A nanobody against a bacterial polyketide cyclase/dehydrase

One helical phenylalanine on this target, a bacterial polyketide cyclase/dehydrase, is ringed by side chains from all three binding loops (CDRs) of the starting nanobody. Every structure and binding change here is predicted by computation, and none is confirmed by measurement.

The target sequence: MKSRISTATEVLNSRIEKVWDAITDNENWQWRSDLQNLTILSDKEFIEYGKGGMEIHFTITKKEEYKVYGFTMDSKYFSGEWIGNFENLSDGKTKITFTESLVYKKLFLRIFATLFINLKAIQDVYMRDLKNKLNE

The starting nanobody: QVQLVETGGGLVQAGGSLRLSCAASGNSFSLYNLGWFRQAPGKQRELVAAINTRGGTLYADSVKGRFTISRDNTKGSVYLQMNSLKPEDTAVYYCAAFPSSGYFSGGAYWGRGTQVTVSS

Folding the sequences together gives this model.
């Protein structure tokens, strides 16, 4: 089944170290407006519980400090991959590029998601929450 | 915050019709995708019909041609017209409002449900 892919790019005023720490710190997740809870299972695995009951299991596949952060996602409805690239800009700002690729487990679920789930809007909520966390 | 209240359920003979209504309280109703789901005893909750913010609709195969979803953004309401009802349509019917920025049930608001019983 064909994947759904969404890419978001943002330039942040915060230094790369601050941006990286905010995104990779699973112990301090409450800045995420879409989460009810997050449970850390190990140094590479965690579970996000979304408001409304969605449970997504994450496995960290790449963690190259200040360069790339990546993980797989698995839920009742879809599986996926997420890759975040971090770039230090010459003016002290940070460029991030997030790519999410989802594969739905049934055709009906993909059709429903195509019509009713806006992956870009999900990324936009994340970016808004991140900017609030960073006070920018 | 959106609160949802379903009305219009009840007992009806096979072949009959019912119209479910769901009243929403709260701001920005027009920004939500809306849906009707149902759950029969011992079964998982399933999608019946959904309508997005631009009026696009989706129906479960089992109800196509018999059920019609509609929305009234002025009244803050979503409706399900159910025609040619069958005993297998018997379930608790739930109204749901969900922003496009959430995965499936992520960020969704649910009503308490209304019972629909179709006798043969």
């Amino acid at each position: 089944m064909k994947s759904r892919i969404s890419t978001a790019t943002e330039v942040l005023n915060s230094r790369i170290e601050k941006v990286w720490d905010a995104i990779t710190d699973n112990e301090n997740w409450q800045w995420r407006s879409d989460l009810q809870n997050l449970t850390i299972l190990s140094d590479k695995e965690f579970i996000e519980y979304g408001k409304g009951g969605m449970e997504i299991h994450f496995t960290i596949t790449k963690k190259e400090e200040y360069k790339v952060y990546g993980f797989t996602m698995d839920s009742k409805y879809f599986s996926g991959e997420w890759i975040g690239n971090f770039e230090n800009l010459s003016d002290g700002k940070t460029k991030i590029t997030f790519t999410e690729s989802l594969v739905y487990k049934k055709l009906f679920l993909r059709i429903f998601a195509t019509l009713f789930i806006n992956l870009k809007a999900i990324q936009d909520v994340y970016m808004r929450d991140l900017k609030n966390k960073l006070n920018e | 915050q959106v609160q949802l209240v379903e009305t219009g359920g009840g007992l009806v003979q096979a072949g009959g019709s019912l119209r479910l209504s769901c009243a929403a309280s709260g701001n920005s109703f027009s920004l939500y995708n809306l849906g009707w789901f149902r759950q029969a005893p011992g079964k998982q909750r399933e999608l019946v019909a959904a309508i997005n913010t631009r009026g696009g609709t989706l129906y479960a195969d089992s109800v196509k041609g018999r059920f019609t979803i509609s929305r009234d953004n002025t009244k803050g309401s979503v409706y399900l017209q159910m025609n040619s009802l069958k005993p297998e349509d018997t379930a608790v019917y739930y109204c749901a409002a969900f922003p496009s920025s959430g995965y499936f049930s992520g960020g969704a608001y649910w009503g308490r449900g209304t019972q629909v019983t179709v006798s043969s």

Numbering is sequential along each chain, not by an antibody scheme. That phenylalanine is the target's Phe116. Mutations are always in the binder, and each variant is built from and compared with the working design, the best so far.

Q: Is p.Ala50His + p.Gly102Leu predicted to bind more weakly than the starting design, or more strongly?

A: Far more weakly, most likely. The binder's Ala50, in CDR2, rests against target Phe116, and its Gly102, in CDR3, grazes target Ile117 and Ile122. The variant has no reliable docked position. Either larger side chain may crowd the interface.

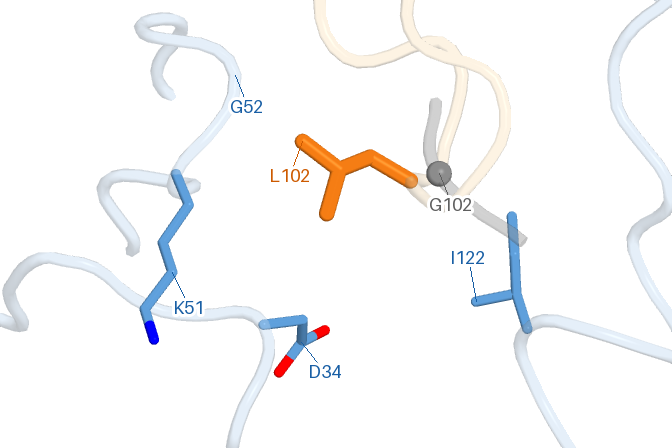
The p.Gly102Leu site near target Asp34, Lys51, Gly52 and Ile122, with the old side chain gray, the new one orange and target residues blue. These views use one predicted model apiece and draw its polar contacts as dashes; the text follows the consensus of the predictions, so the two can differ.

Q: How would p.Ser101Tyr + p.Ser105Pro change the interaction?

A: It is predicted to strengthen greatly, and this becomes the working design. In CDR3, Ser101 meets only target Ala121, while the tyrosine also reaches Val125, plausibly covering more nonpolar helix surface. Binder position 105 makes no lasting contact either way, though proline may stiffen the loop. Neither mutation can take sole credit.

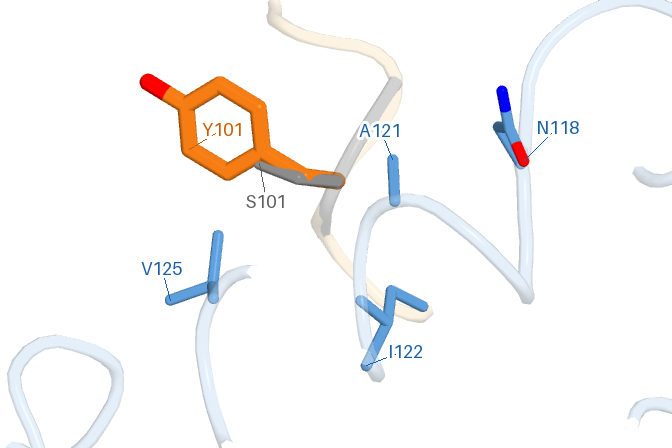
The p.Ser101Tyr site beside target Asn118, Ala121, Ile122 and Val125.

Q: I need a binder at least as good as the working design. Does p.Leu58Ile + p.Tyr101Ile clear that bar?

A: No, it is predicted to fall far short. At CDR2 position 58, isoleucine keeps leucine's contacts with target Phe108, Phe112, Leu115 and Phe116 and adds Ile111. The binder's Tyr103 also gains target Leu119. But its Ile101 only skims target Ala121, Ile122 and Val125, so the lost ring may outweigh those gains.

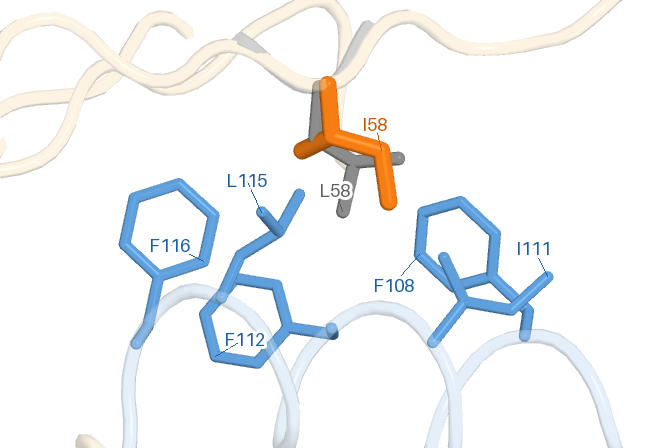
The p.Leu58Ile site among target Phe108, Ile111, Phe112, Leu115 and Phe116.

Q: Would p.Asn33Trp + p.Phe104Leu be expected to bind more weakly or more strongly?

A: Much more weakly, in the prediction. The binder's Asn33, in CDR1, touches target Phe116 and hydrogen-bonds to its backbone, while its Phe104, in CDR3, lies against target Tyr77, Leu109 and Phe112. No dependable pose emerges, perhaps because tryptophan is too bulky to stand in for asparagine.

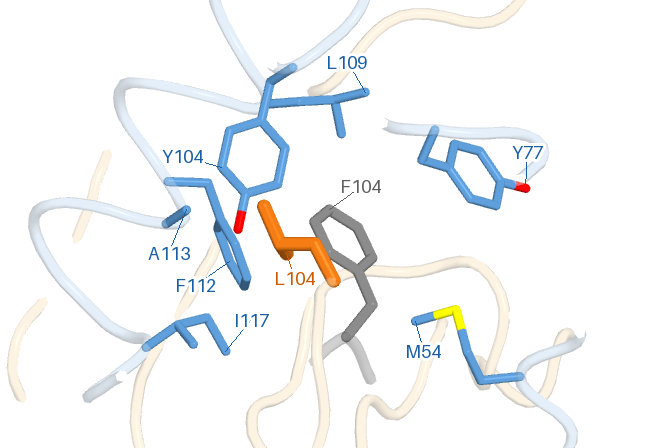
The p.Phe104Leu site, with target residues including Tyr77, Leu109 and Phe112.

Q: What would p.Leu58Ile + p.Phe104Leu do to the interaction?

A: It would be expected to weaken it. The binder's Ile58 trades target Leu115 for Ile111, and its Leu104 keeps target Tyr77 and finds Met54 but loses Leu109 and Phe112. This variant does dock, hinting that Trp33 was the more disruptive change in the previous one.

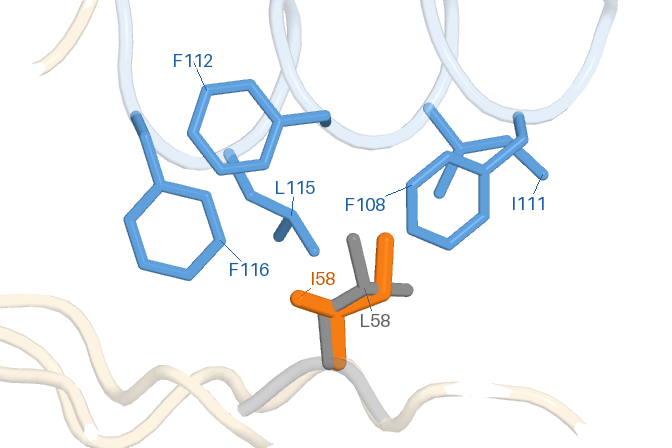
The p.Leu58Ile site against target Phe108, Ile111, Phe112, Leu115 and Phe116.

Q: Does p.Leu58His + p.Phe98Gln at least match the working design?

A: No, predicted binding is far weaker. The binder's Leu58 and Phe98, the latter in CDR3, both cover target Phe112 and Phe116. With the replacements, the pose becomes uncertain. Polar groups are costly to bury against nonpolar rings, which may explain it.

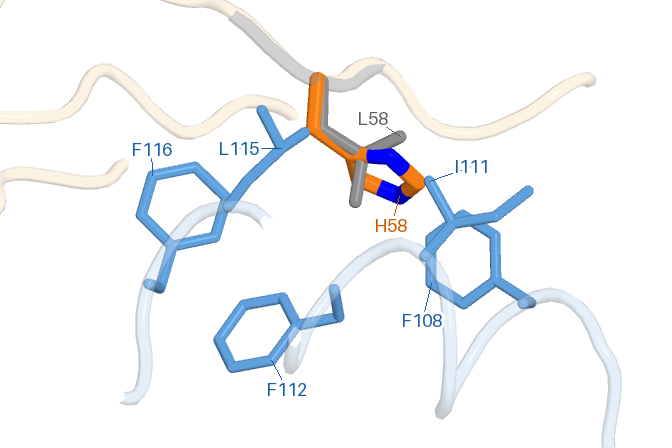
The p.Leu58His site near target Phe108, Phe112 and Phe116, with the variant laid onto the earlier design's pose.

Q: Is p.Tyr103Pro + p.Phe104Val predicted to be a weaker binder or a stronger one?

A: Weaker, most likely. The binder's Tyr103, in CDR3, nestles among target Met54, Ile56, Phe78, Leu102 and Ile122 and hydrogen-bonds to Glu100. Proline meets only target Gly52, and the neighboring valine merely brushes target Lys51. Both seem too short to do the rings' work.

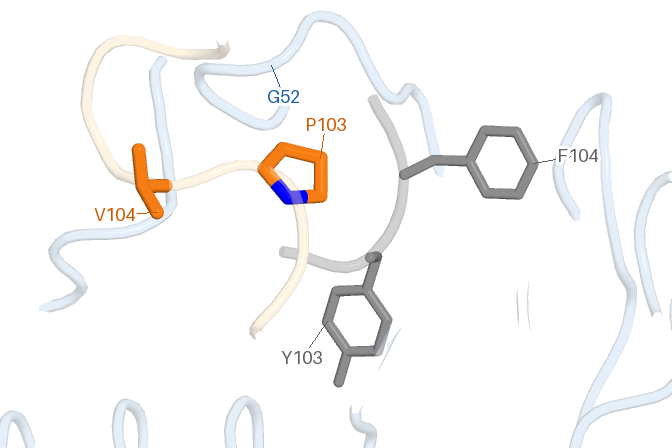
The p.Tyr103Pro + p.Phe104Val sites near target Gly52, with the old binder laid onto the new pose.

Q: How would p.Gly56Ile + p.Phe104Arg change the interaction?

A: It is predicted to weaken. In CDR2, Gly56 grazes target Phe116, whereas isoleucine contacts Leu115. The arginine meets target Met54 and hydrogen-bonds to the Gly52 backbone, and the binder's Pro105 gains target Tyr77. These additions apparently do not repay the lost aromatic contact with target Tyr77, Leu109 and Phe112.

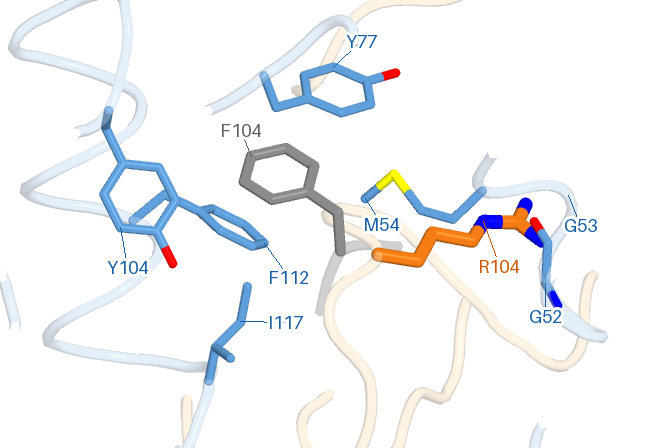
The p.Phe104Arg site, with target residues including Gly52, Met54, Tyr77 and Phe112.

Q: I need to match the working design or beat it. Does p.Ile51Tyr + p.Thr57Leu qualify?

A: Yes, it roughly matches it in the prediction, though the working design stays. Before and after, these CDR2 positions only brush the target, 51 at Phe116 and 57 at Leu115. Such marginal contact probably leaves little to gain or lose.

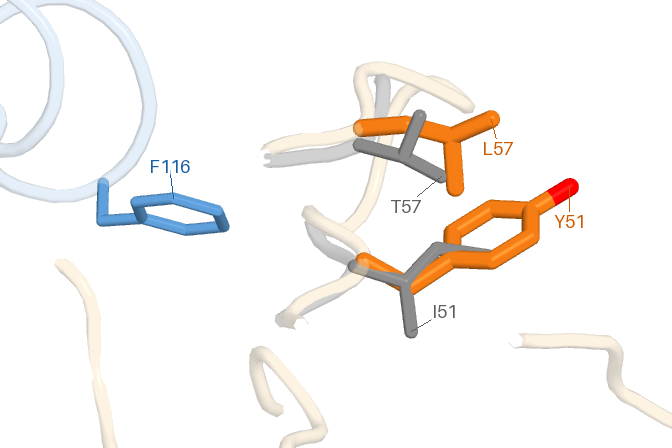
The p.Ile51Tyr + p.Thr57Leu sites near target Phe116.

Q: Would the predicted binding of p.Ser100Pro + p.Pro105Val be weaker or stronger?

A: Weaker, by the prediction. CDR3 position 100 keeps its backbone-to-backbone hydrogen bond with target Asn118, and the new valine just grazes target Phe112. The contacts do not explain the loss, though moving a proline could change the loop's preferred shape.

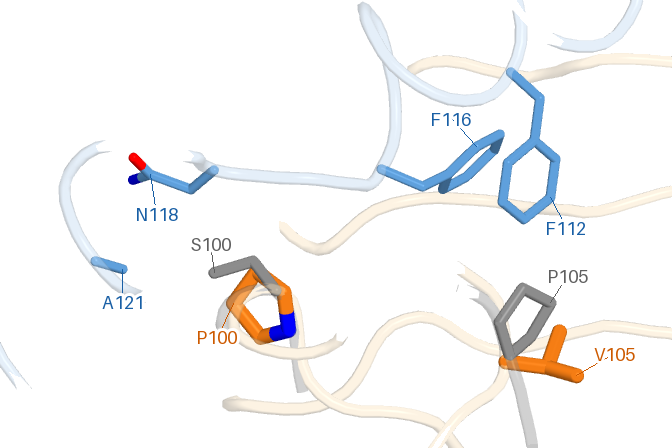
The p.Ser100Pro + p.Pro105Val sites near target Phe112, Phe116, Asn118 and Ala121.

Q: How would p.Tyr59Phe + p.Gly102Asn affect the interaction?

A: It is predicted to strengthen greatly, giving a new working design. CDR2 position 59 still only skims target Phe108. The asparagine keeps glycine's light touch on target Ile117 and Ile122 and adds one on Asp34, while the binder's Pro105 now rests on target Met54. These modest shifts do not clearly explain the gain or show which mutation drives it.

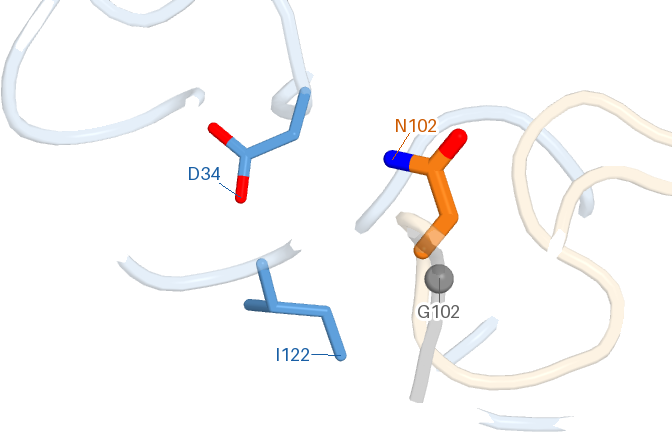
The p.Gly102Asn site beside target Asp34 and Ile122.

Q: Does p.Phe98Tyr + p.Tyr103Phe hold the standard of this working design?

A: No, it is predicted to fall far below, with no trustworthy pose. One mutation adds a hydroxyl to the ring facing target Phe112 and Phe116. The other removes the hydroxyl that bonds to target Glu100. Either could plausibly leave a buried polar group without a partner.

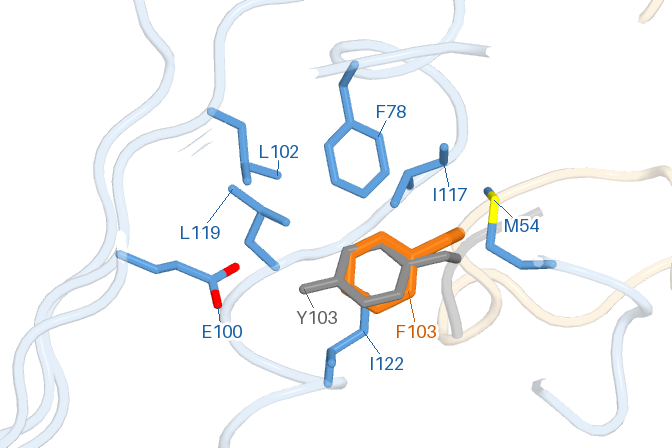
The p.Tyr103Phe site, with target residues including Met54, Phe78, Glu100 and Ile122.

Q: Is p.Phe104Tyr + p.Pro105Tyr predicted to bind more weakly or more strongly?

A: More weakly, most likely. The binder's Phe104 now contacts just target Phe112, and tyrosine there adds Tyr77 and Leu109. But replacing Pro105 gives up target Gly52 and Met54 for glancing contact with Tyr77 and Phe112. The proline's fit or stiffness may be worth more.

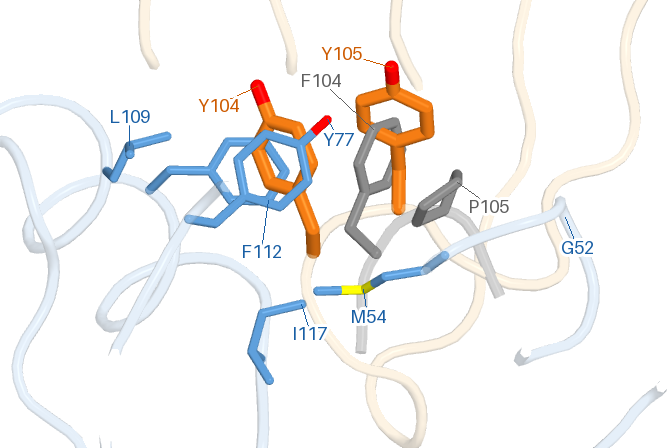
The p.Phe104Tyr + p.Pro105Tyr sites, with target residues including Gly52, Met54, Tyr77 and Phe112.

Q: What would p.Tyr103Phe + p.Gly106Phe do to the interaction?

A: It would be expected to weaken it sharply. The binder's Phe103 stays in the pocket and gains target Leu102 and Leu119, but loses Ile56 and the Glu100 hydrogen bond. CDR3 position 106 swaps a slight touch on target Lys51 for one on Tyr77, and the binder's Pro105 leaves target Met54. The missing bond is a plausible cause, but is not isolated.

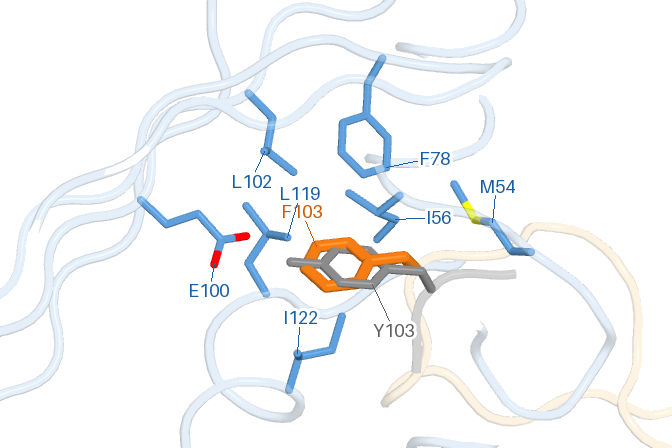
The p.Tyr103Phe site, with target residues including Ile56, Glu100, Leu102 and Leu119.

Q: I need something no worse than the working design. Does p.Leu58Glu + p.Tyr103Gly manage that?

A: No, it is predicted to be far worse, and it cannot be placed reliably on the target. Glutamate would bring a charge to the nonpolar patch of target Phe108, Ile111, Phe112 and Phe116, while glycine would vacate the pocket by target Glu100. Both look costly.

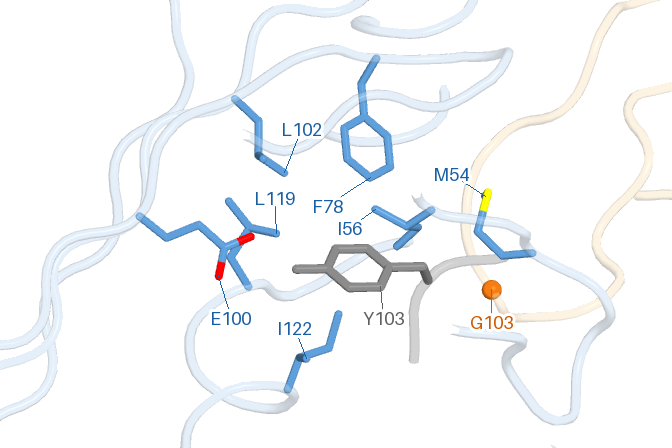
The p.Tyr103Gly site, with target residues including Met54, Ile56, Phe78 and Glu100.

Q: Is the computed binding of p.Leu58Val + p.Ser100Gly weaker or stronger?

A: Much weaker, in the prediction. The valine loses target Ile111, while the glycine keeps the backbone bond to target Asn118. The binder's Phe104 gains target Tyr77 and Ile117, but its Pro105 loses target Met54. A shorter side chain and a looser loop could both contribute.

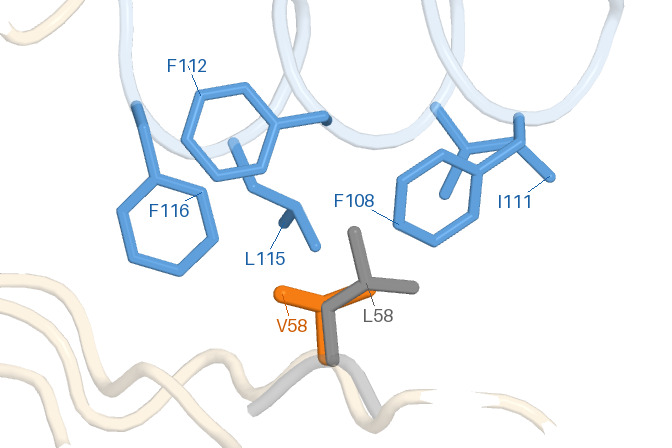
The p.Leu58Val site among target Phe108, Ile111, Phe112, Leu115 and Phe116.

Q: How would p.Phe98Met + p.Pro105Ser change the interaction?

A: It is predicted to weaken greatly, leaving no clear pose. The binder gives up a flat ring against target Phe112 and Phe116 and a proline against target Gly52 and Met54. Both replacements are more flexible, which may unsettle CDR3.

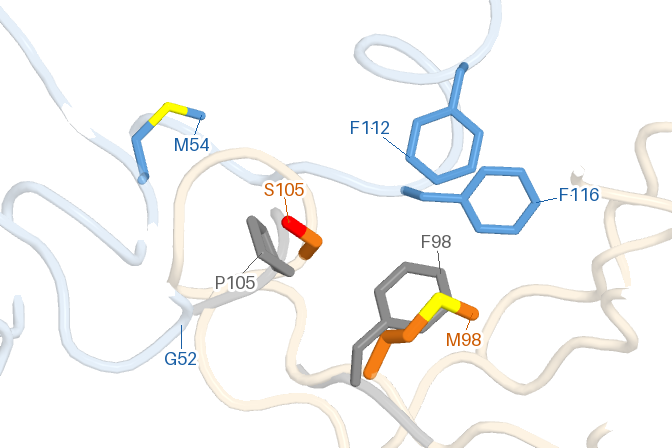
The p.Phe98Met + p.Pro105Ser sites near target Gly52, Met54, Phe112 and Phe116.

Q: Does p.Tyr101His + p.Tyr103Gly equal or surpass the working design?

A: No, it is predicted to fall far short. The histidine keeps target Ala121 and Val125, but the glycine only grazes target Ile117 and Ile122, and the Glu100 bond is gone. The binder's Phe104 gains target Met54, Tyr77 and Ile117, apparently too little to offset the vacated pocket.

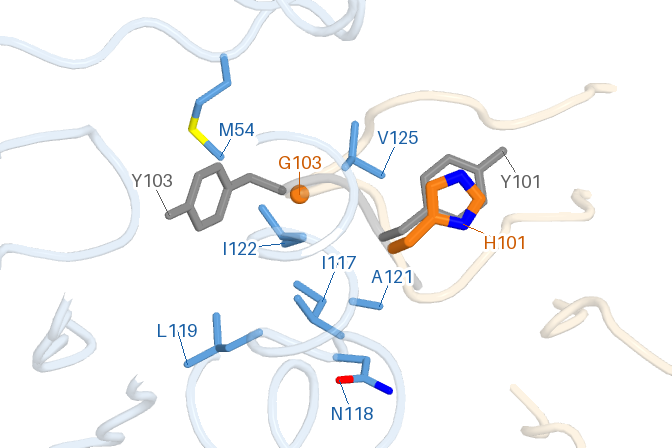
The p.Tyr101His + p.Tyr103Gly sites, with target residues including Met54, Ala121, Ile122 and Val125.

The best design overall carries p.Tyr59Phe + p.Ser101Tyr + p.Gly102Asn + p.Ser105Pro. It is predicted to bind far better than the start, and its interface is modelled with confidence.

Its sequence: QVQLVETGGGLVQAGGSLRLSCAASGNSFSLYNLGWFRQAPGKQRELVAAINTRGGTLFADSVKGRFTISRDNTKGSVYLQMNSLKPEDTAVYYCAAFPSYNYFPGGAYWGRGTQVTVSS

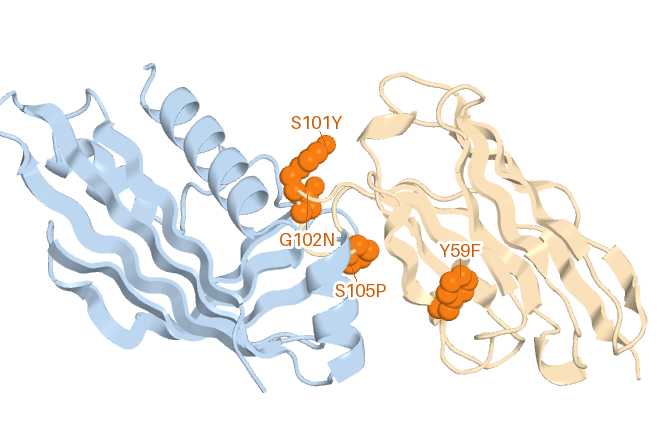
The final complex, with the target pale blue, the binder pale orange and the side chains that differ from the start as orange spheres.

What does this target want? Because mutations came in pairs, preferences at single positions are inferences. The predictions favor a nonpolar cover over target Phe108, Phe112 and Phe116, supplied by the binder's framework Leu47 along with Ala50, Leu58 and Phe98. Hydrogen bonds to the target's backbone border it: binder Asn33 to Phe116, Asn52 to Leu115, and Ser100 to Asn118.

In CDR3, they favor Tyr103 filling the pocket and bonding to target Glu100, Tyr101 across target Ala121 and Val125, Phe104 against target Phe112, and Pro105 by target Gly52 and Met54. The binder's Asn102 and Phe59 are favored as a pair, despite making only light contact.

The predictions argue against bulk at binder positions 33 and 50, polar or beta-branched replacements for Leu58, any tried substitute for Phe98, Tyr103 or Phe104, and giving up Tyr101 or Pro105. New contacts elsewhere did not make up for those changes in any modelled variant.